# Side-chain substitutions in a minibinder against a DNA methyltransferase

The target is methylated-DNA--protein-cysteine methyltransferase.

Target sequence: MKYASIIASPIGNITIFADDDFVYSITFAEIKAEDLIENKLTRNAAAQLNAYFDGKLKDFDLPIKQKGTEFQQDVWQNLLTIPYGDTTSYAKFSAHKPLAIRAIAAANGKNDIAIVIPCHRVIGSNGKLVGYAGGLWRKQWLLQHESETEQKGQTTLKF

Starting binder sequence: MSRFRLKEPGAARWYIRKIRKLLRELAEAGSPEDAEAIIRQIRRAIRQFLEPLERELREYRERLRRQ

Here is the predicted structure of the unmutated complex.
């Protein structure tokens, strides 16, 4: 059974898809869902994403699962280790398989669970954003949002 | 013939909702320090609301220059 929720966000509408057990897609793509049916899971994911955009949530707690090859699954699992507010380079992210850097970058781009699997946190060694399935302006917004939230937490103790 | 088009109306709606929430919080602020912090948040939200519109305007101007 497919369920969906749509939220408005500072980077456009976001559609969350789930079955009974897992969120399997979080996408910026325009989705025509004439009869949108929510479940407990899509509502929870929507609430967590709203909290993330409000700067009140840094770590998601959601059951996620997306289809992919074993190689893709490994890449997406590794993305989850990049902390909120941090970035890494494609070179560093691929250091365990340096000959596969292009394949790893392609797997990043195939991620269907935006934000929760943080493919936006991998950037070029020179600081360039390189690519993002939702467009570079969304990637820039997410990185700036996470960076500013970290700084705000550090500076709110000064008077 | 080519007209300005808002590419992300969902983002615009989100910022309008955020500003409305901040105004409600400002109306209930209990100190000048709290009010000042909320006004700073409103200023930032307005800037973030305007940035994509200004980008879309630059893109619109570029399309017209190429015709």
């Amino acid at each position: 059974m497919k369920y969906a929720s749509i939220i408005a966000s500072p980077i456009g509408n976001i559609t969350i898809f789930a079955d009974d057990d897992f969120v399997y897609s979080i996408t910026f793509a325009e989705i025509k869902a004439e009869d949108l049916i929510e479940n407990k899971l899509t509502r929870n994911a929507a609430a967590q994403l709203n909290a993330y955009f409000d700067g009140k949530l840094k770590d998601f707690d959601l059951p996620i699962k997306q289809k992919g090859t074993e190689f893709q699954q490994d890449v997406w699992q590794n993305l989850l280790t990049i902390p909120y507010g941090d970035t890494t380079s494609y070179a560093k992210f691929s250091a365990h398989k340096p000959l596969a850097i292009r394949a790893i970058a392609a797997a990043n781009g195939k991620n269907d669970i935006a934000i929760v699997i943080p493919c936006h946190r991998v950037i070029g060694s020179n600081g360039k954003l390189v690519g993002y399935a939702g467009g570079l302006w969304r990637k820039q917004w997410l990185l700036q949002h996470e960076s500013e939230t970290e700084q705000k937490g550090q500076t709110t103790l000064k008077f | 013939m080519s007209r300005f088009r808002l590419k992300e109306p969902g983002a615009a709606r989100w910022y309008i909702r955020k500003i409305r929430k901040l105004l409600r919080e400002l109306a209930e602020a209990g100190s000048p320090e709290d009010a000042e912090a909320i006004i700073r948040q409103i200023r930032r939200a307005i800037r973030q609301f305007l940035e994509p519109l200004e980008r879309e305007l630059r893109e619109y101007r570029e399309r017209l220059r190429r015709q």

Every structure and every effect of a sequence change described here is a computed prediction, not a measurement.

## Design 1: R55W

R55W, in binder helix 2, is evaluated against the starting sequence, our first working design, and the predicted effect on binding is neutral. Arg55 only grazes target Trp137. The larger Trp55 packs against it, as binder Pro52 now does, and binder Lys21 no longer lies near the like-charged target Lys56. These contacts look useful but bring no clear gain, so the substitution is not kept.

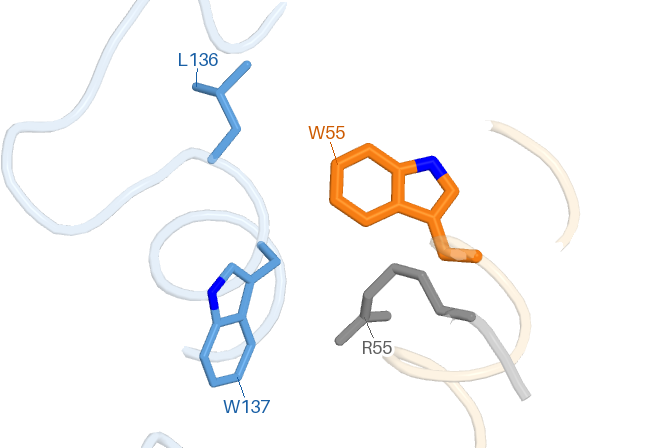
R55W beside target Leu136 and Trp137, with the old side chain in gray, the new one in orange and target residues in blue. In every panel, a dashed line is a polar contact in that particular model; the text follows the consensus of the predictions, so the two can differ.

## Design 2: R44M

With the working design as the baseline, R44M in helix 2 lowers predicted affinity. Arg44 sits near target Lys152, so removing its charge might seem to relieve repulsion, yet the Met44 binder cannot be placed reliably. The positive charge may be worth more than it costs, since target Glu148 is also nearby. Arg44 stays.

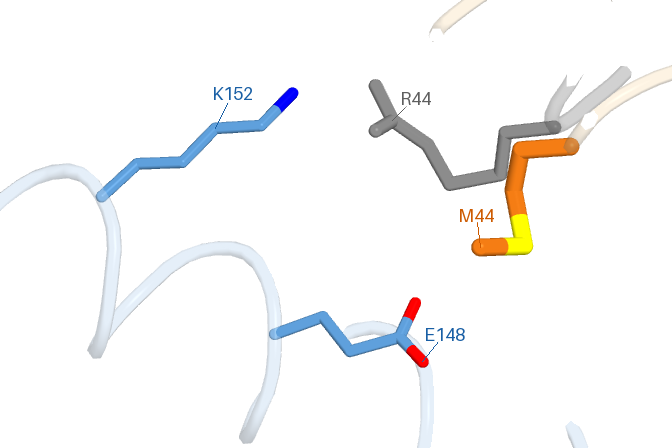
R44M with target Glu148 and Lys152.

## Design 3: E33A

E33A, in helix 2, gives a binder predicted to be on par with the working design. Neither glutamate nor alanine makes a lasting contact with the target here, which may be why the charge is dispensable. Binder Arg55 settles against target Trp137 without evident benefit, and the substitution is dropped.

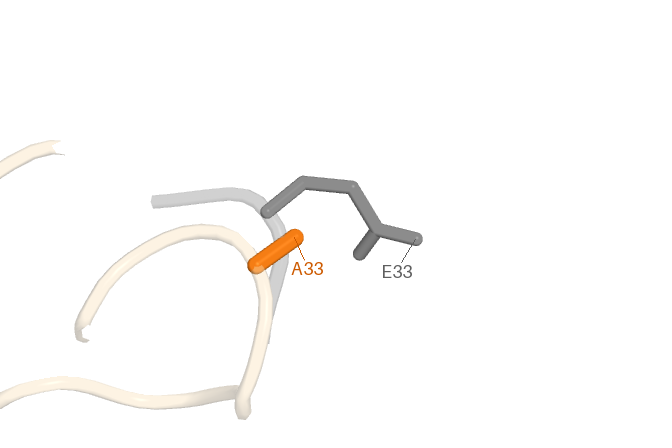
E33A, with no target residue close enough to draw.

## Design 4: A11S

A11S, in helix 1, is expected to make the design bind no differently. Ala11 rests on target Pro10; serine keeps that packing and adds a hydrogen bond to the proline's backbone. A hydroxyl must give up water to bond at an interface, so gain and cost may cancel. Ala11 stays.

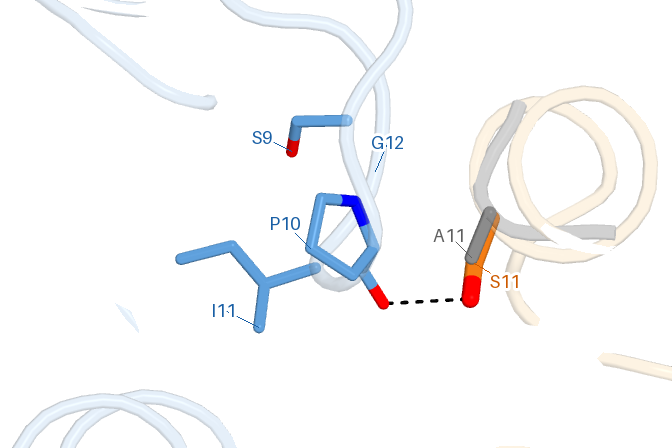
A11S with target Ser9, Pro10, Ile11 and Gly12.

## Design 5: E8L, A11M and K18Y

Following E8L in a binder loop, with A11M and K18Y in helix 1, predicted affinity decreases relative to the working design. Glu8 packs against target Trp137 and forms a salt bridge with target Arg138, Ala11 lies on target Pro10, and Lys18 has no regular partner.

The variant has no dependable binding geometry. Leucine cannot make the salt bridge, and methionine may crowd the target loop, but no single substitution can be blamed. None is kept.

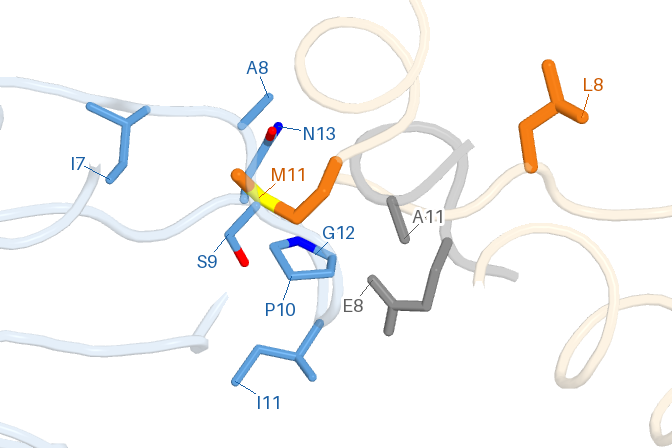
A11M and E8L laid onto the earlier design's pose, beside target Ile7 through Asn13.

## Design 6: G10S, K18R and E33A

For this binder, G10S and K18R in helix 1, with E33A in helix 2, are predicted to be binding-neutral. Gly10 only brushes target Ala8, Ser9, Gly12 and Asn13, whereas Ser10 hydrogen-bonds to the backbone of that asparagine. Arg18 gains a salt bridge to target Asp54, and position 33 remains out of contact.

Binder Lys21 also pairs with target Asp54, and binder Arg44 packs against target Glu148. Added contacts need not mean a better prediction, perhaps because water screens exposed charges. The working design is unchanged.

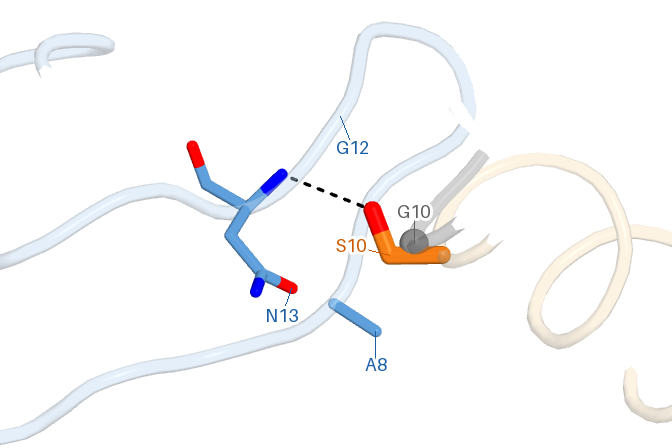
G10S with target Ala8, Gly12 and Asn13.

## Design 7: A11N, R13Q and Q48Y

A11N and R13Q in helix 1 are evaluated with Q48Y in helix 2, and the prediction for binding is unfavorable. Beforehand, Ala11 meets target Pro10, Arg13 hydrogen-bonds to target Asn13, and Gln48 lightly touches target Trp141. Afterward, the binder's placement is uncertain. Extra bulk or a disturbed hydrogen bond could be responsible, but the effects cannot be separated. All are discarded.

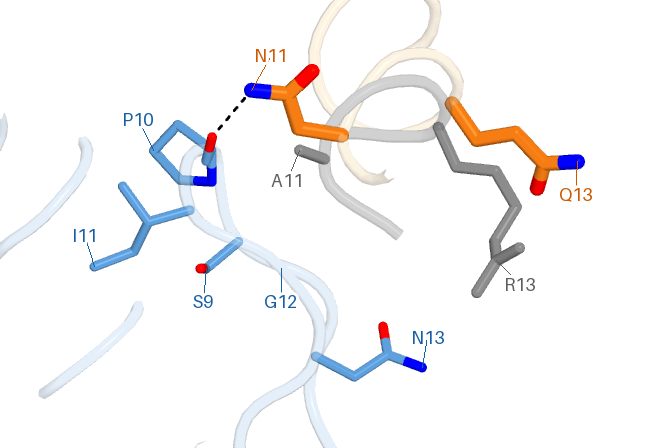
A11N and R13Q with target Ser9 through Asn13.

## Design 8: W14L

Relative to the working design, W14L in helix 1 lowers computed affinity. Trp14 spreads across target Ala8, Ser9, Pro10 and Phe53, and with leucine no convincing complex emerges. Leucine is also hydrophobic, so the size and flat shape of the indole ring probably matter. Trp14 is retained.

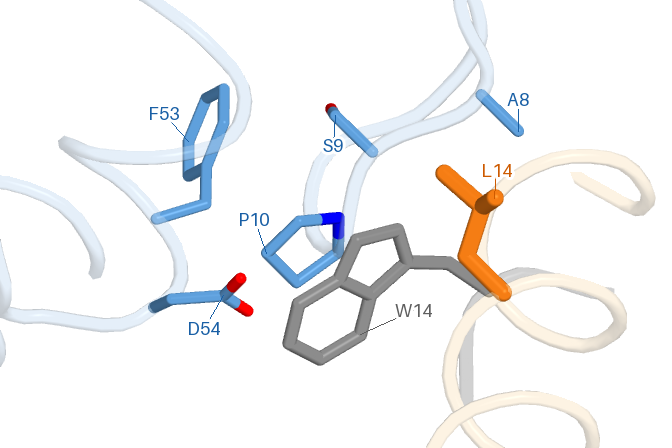
W14L laid onto the earlier design's pose, with target Ala8, Ser9, Pro10, Phe53 and Asp54.

## Design 9: R55L

R55L, in helix 2, yields a binder modelled as about as tight as the working design. Arginine's glancing touch on target Trp137 gives way to no stable contact at all. With arginine, tryptophan and leucine faring alike, position 55 seems to contribute little in this background. The substitution is not kept.

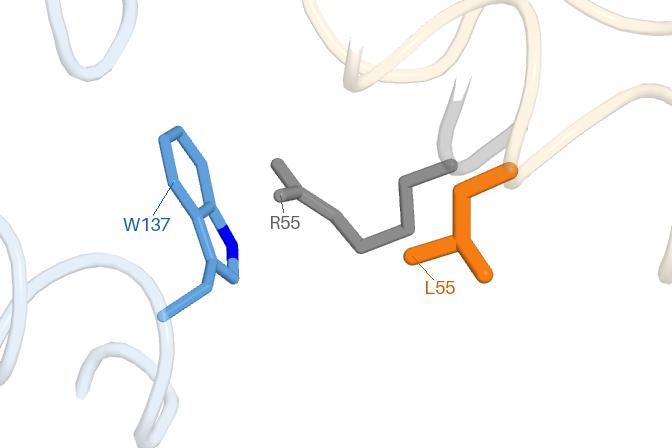
R55L with target Trp137.

## Design 10: G10L

G10L, in helix 1, is predicted to make the design bind worse. Gly10 skims target Ala8, Ser9, Gly12 and Asn13, while the leucine variant finds no well-defined position. Since serine is tolerated in design 6, a reasonable inference is that this gap admits a small side chain but not a bulky one. Gly10 remains.

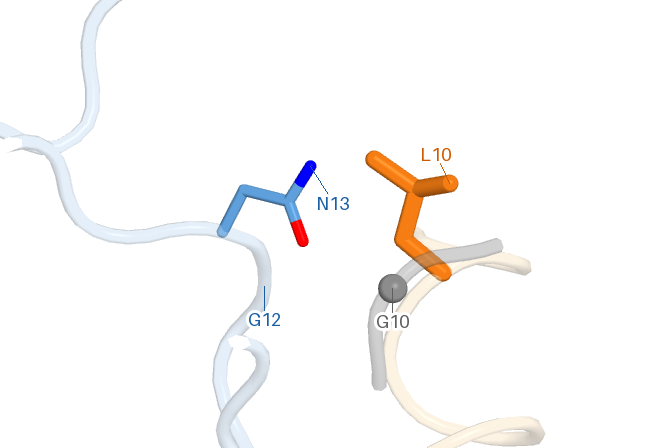
G10L with target Gly12 and Asn13.

## Design 11: W14V

After W14V in helix 1, predicted affinity falls below that of the working design. Valine is probably too short to reach across target Ala8, Ser9, Pro10 and Phe53 as tryptophan does, and the modelled complex is again unreliable. Valine also suits helices poorly, but leucine suits them well and loses too, so lost ring packing is the likelier common cause. Trp14 stays.

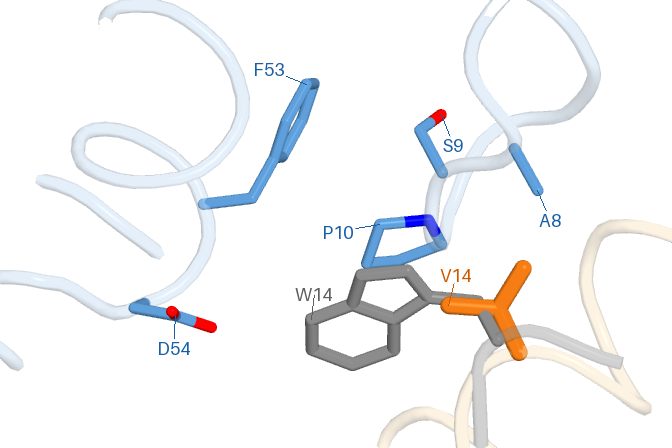
W14V with target Ala8, Ser9, Pro10, Phe53 and Asp54.

## Design 12: R61E

For this binder, R61E in helix 2 is predicted to help binding. Neither Arg61 nor Glu61 consistently touches the target, so contacts do not explain the gain. An acidic residue might stabilize this arginine-rich end of the helix, though that is conjecture. This variant becomes the working design.

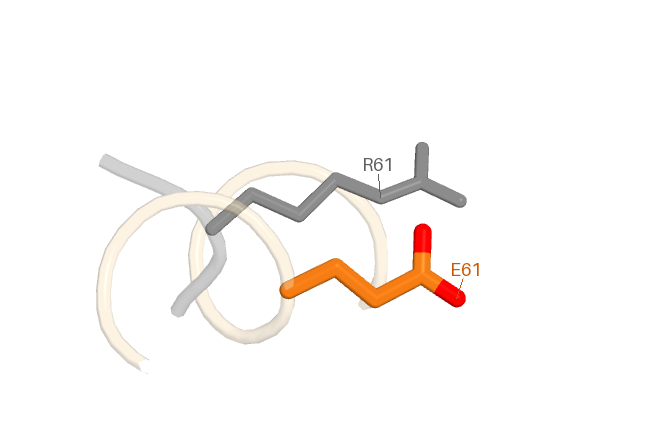
R61E, with the old binder laid onto the new pose and no target residue close enough to draw.

## Design 13: P52L

P52L, in helix 2, is evaluated next, and the predicted effect on binding is strongly favorable. Pro52 has no settled contact, whereas Leu52 packs against target Trp137, joined by binder Arg55. Salt bridges form from binder Lys18 to target Asp54 and from binder Arg47 to target Glu148, while a backbone hydrogen bond between binder Ala11 and target Ser9 disappears.

Proline lacks the amide hydrogen that a regular helix needs. Leucine may therefore both steady the helix and supply a nonpolar partner for the target's ring. P52L joins R61E in the working design.

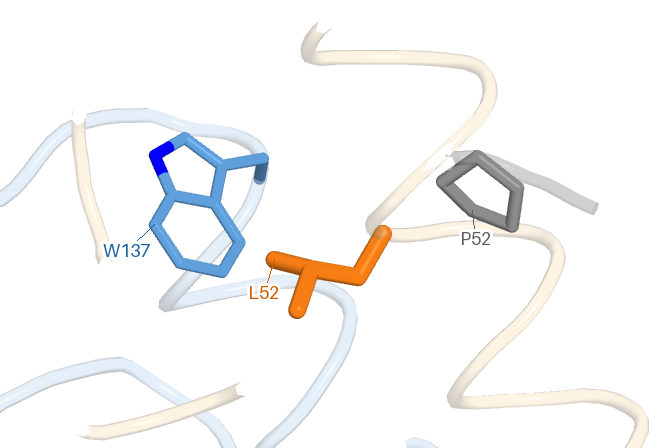
P52L with target Trp137.

## Design 14: G10S, K18R and R55W

Against this new baseline, G10S and K18R in helix 1, with R55W in helix 2, raise predicted affinity. Where Gly10 made only faint contact, Ser10 packs against target Gly12 and Asn13 and hydrogen-bonds to the latter's backbone. Arg18 loses lysine's salt bridge to target Asp54, and Trp55 takes over arginine's packing on target Trp137. Binder Ala11 shifts from target Pro10 to Ile11, binder Trp14 leaves target Phe53, and binder Arg44 loses its packing against target Glu148.

Each substitution has appeared in a neutral design, so the gain may depend on their combination or on the new background. None earns the credit alone, and all enter the working design.

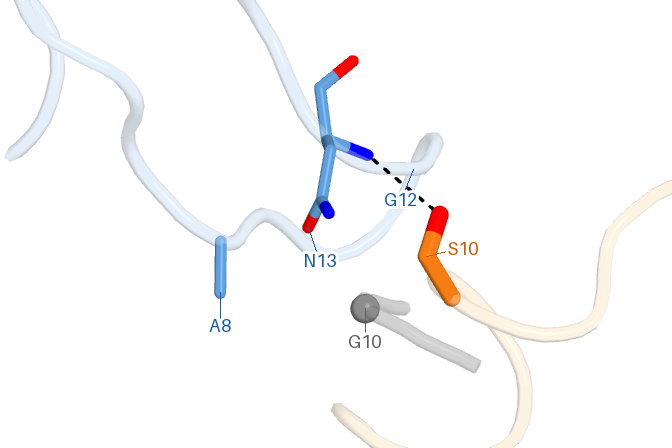
G10S beside target Ala8, Gly12 and Asn13.

## Design 15: E8G

E8G, in the loop before helix 1, gives a binder predicted to be far looser than the working design. Glycine has no side chain to replace Glu8's packing on target Trp137 or its salt bridge with target Arg138, and the binder no longer docks convincingly. Added loop flexibility may contribute. Design 5 also removes this glutamate and loses, consistent with an anchoring role. Glu8 stays.

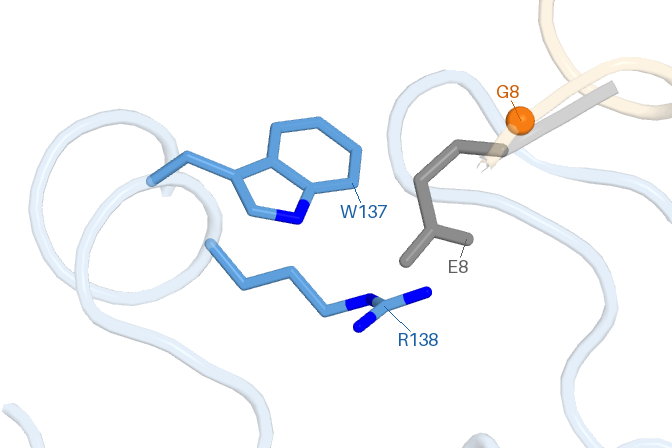
E8G laid onto the earlier design's pose, with target Trp137 and Arg138.

## Design 16: R44K

R44K, in helix 2, is expected to leave binding much as it is. In the working design, Arg44 hydrogen-bonds to target His145 and forms a salt bridge with target Glu148, which Lys44 scarcely reaches. Lysine is tolerated where methionine is not, so positive charge may matter more than these exact contacts, although the backgrounds differ. Arg44 is kept.

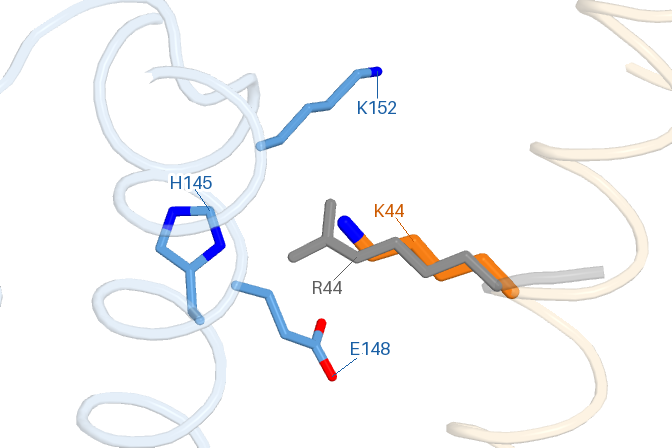
R44K with target His145, Glu148 and Lys152.

## The resulting binder and what the target wants

The best overall is design 14, which carries G10S, K18R, P52L, R55W and R61E. It is predicted to bind far better than the starting sequence, with a confidently modelled interface.

Final binder sequence: MSRFRLKEPSAARWYIRRIRKLLRELAEAGSPEDAEAIIRQIRRAIRQFLELLEWELREYEERLRRQ

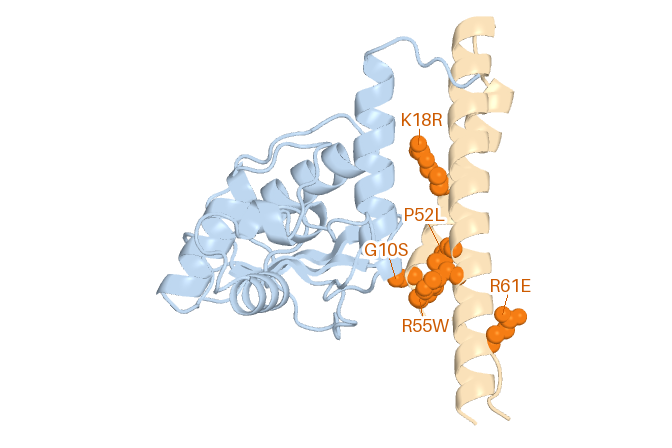
The whole final complex, with the target in pale blue, the binder in pale orange and side chains that differ from the start as orange spheres.

Along the target stretch from Ala8 to Asn13, the predictions favor small binder residues beside large aromatic ones. Position 10 suits serine or glycine, and position 11 alanine or serine. Binder Trp14 covers target Ala8 through Pro10, while binder Tyr15, never varied, packs against target Pro10 and hydrogen-bonds to its backbone and to target Trp141.

On the target's helical surface, the predictions favor surrounding Trp137. Binder Leu52 gives the clearest gain, Trp55 packs there too without being individually decisive, and acidic Glu8 both touches the ring and pairs with target Arg138. Farther along, binder Gln48 rests on target Trp141, and positive side chains at binder positions 44 and 47 complement target Glu148. Away from the interface, glutamate is preferred to arginine at binder position 61.

The predictions argue against removing the binder's Glu8, placing a bulky residue at position 10, shrinking Trp14 to an aliphatic side chain, trading the charge at 44 for methionine, or leaving proline at 52.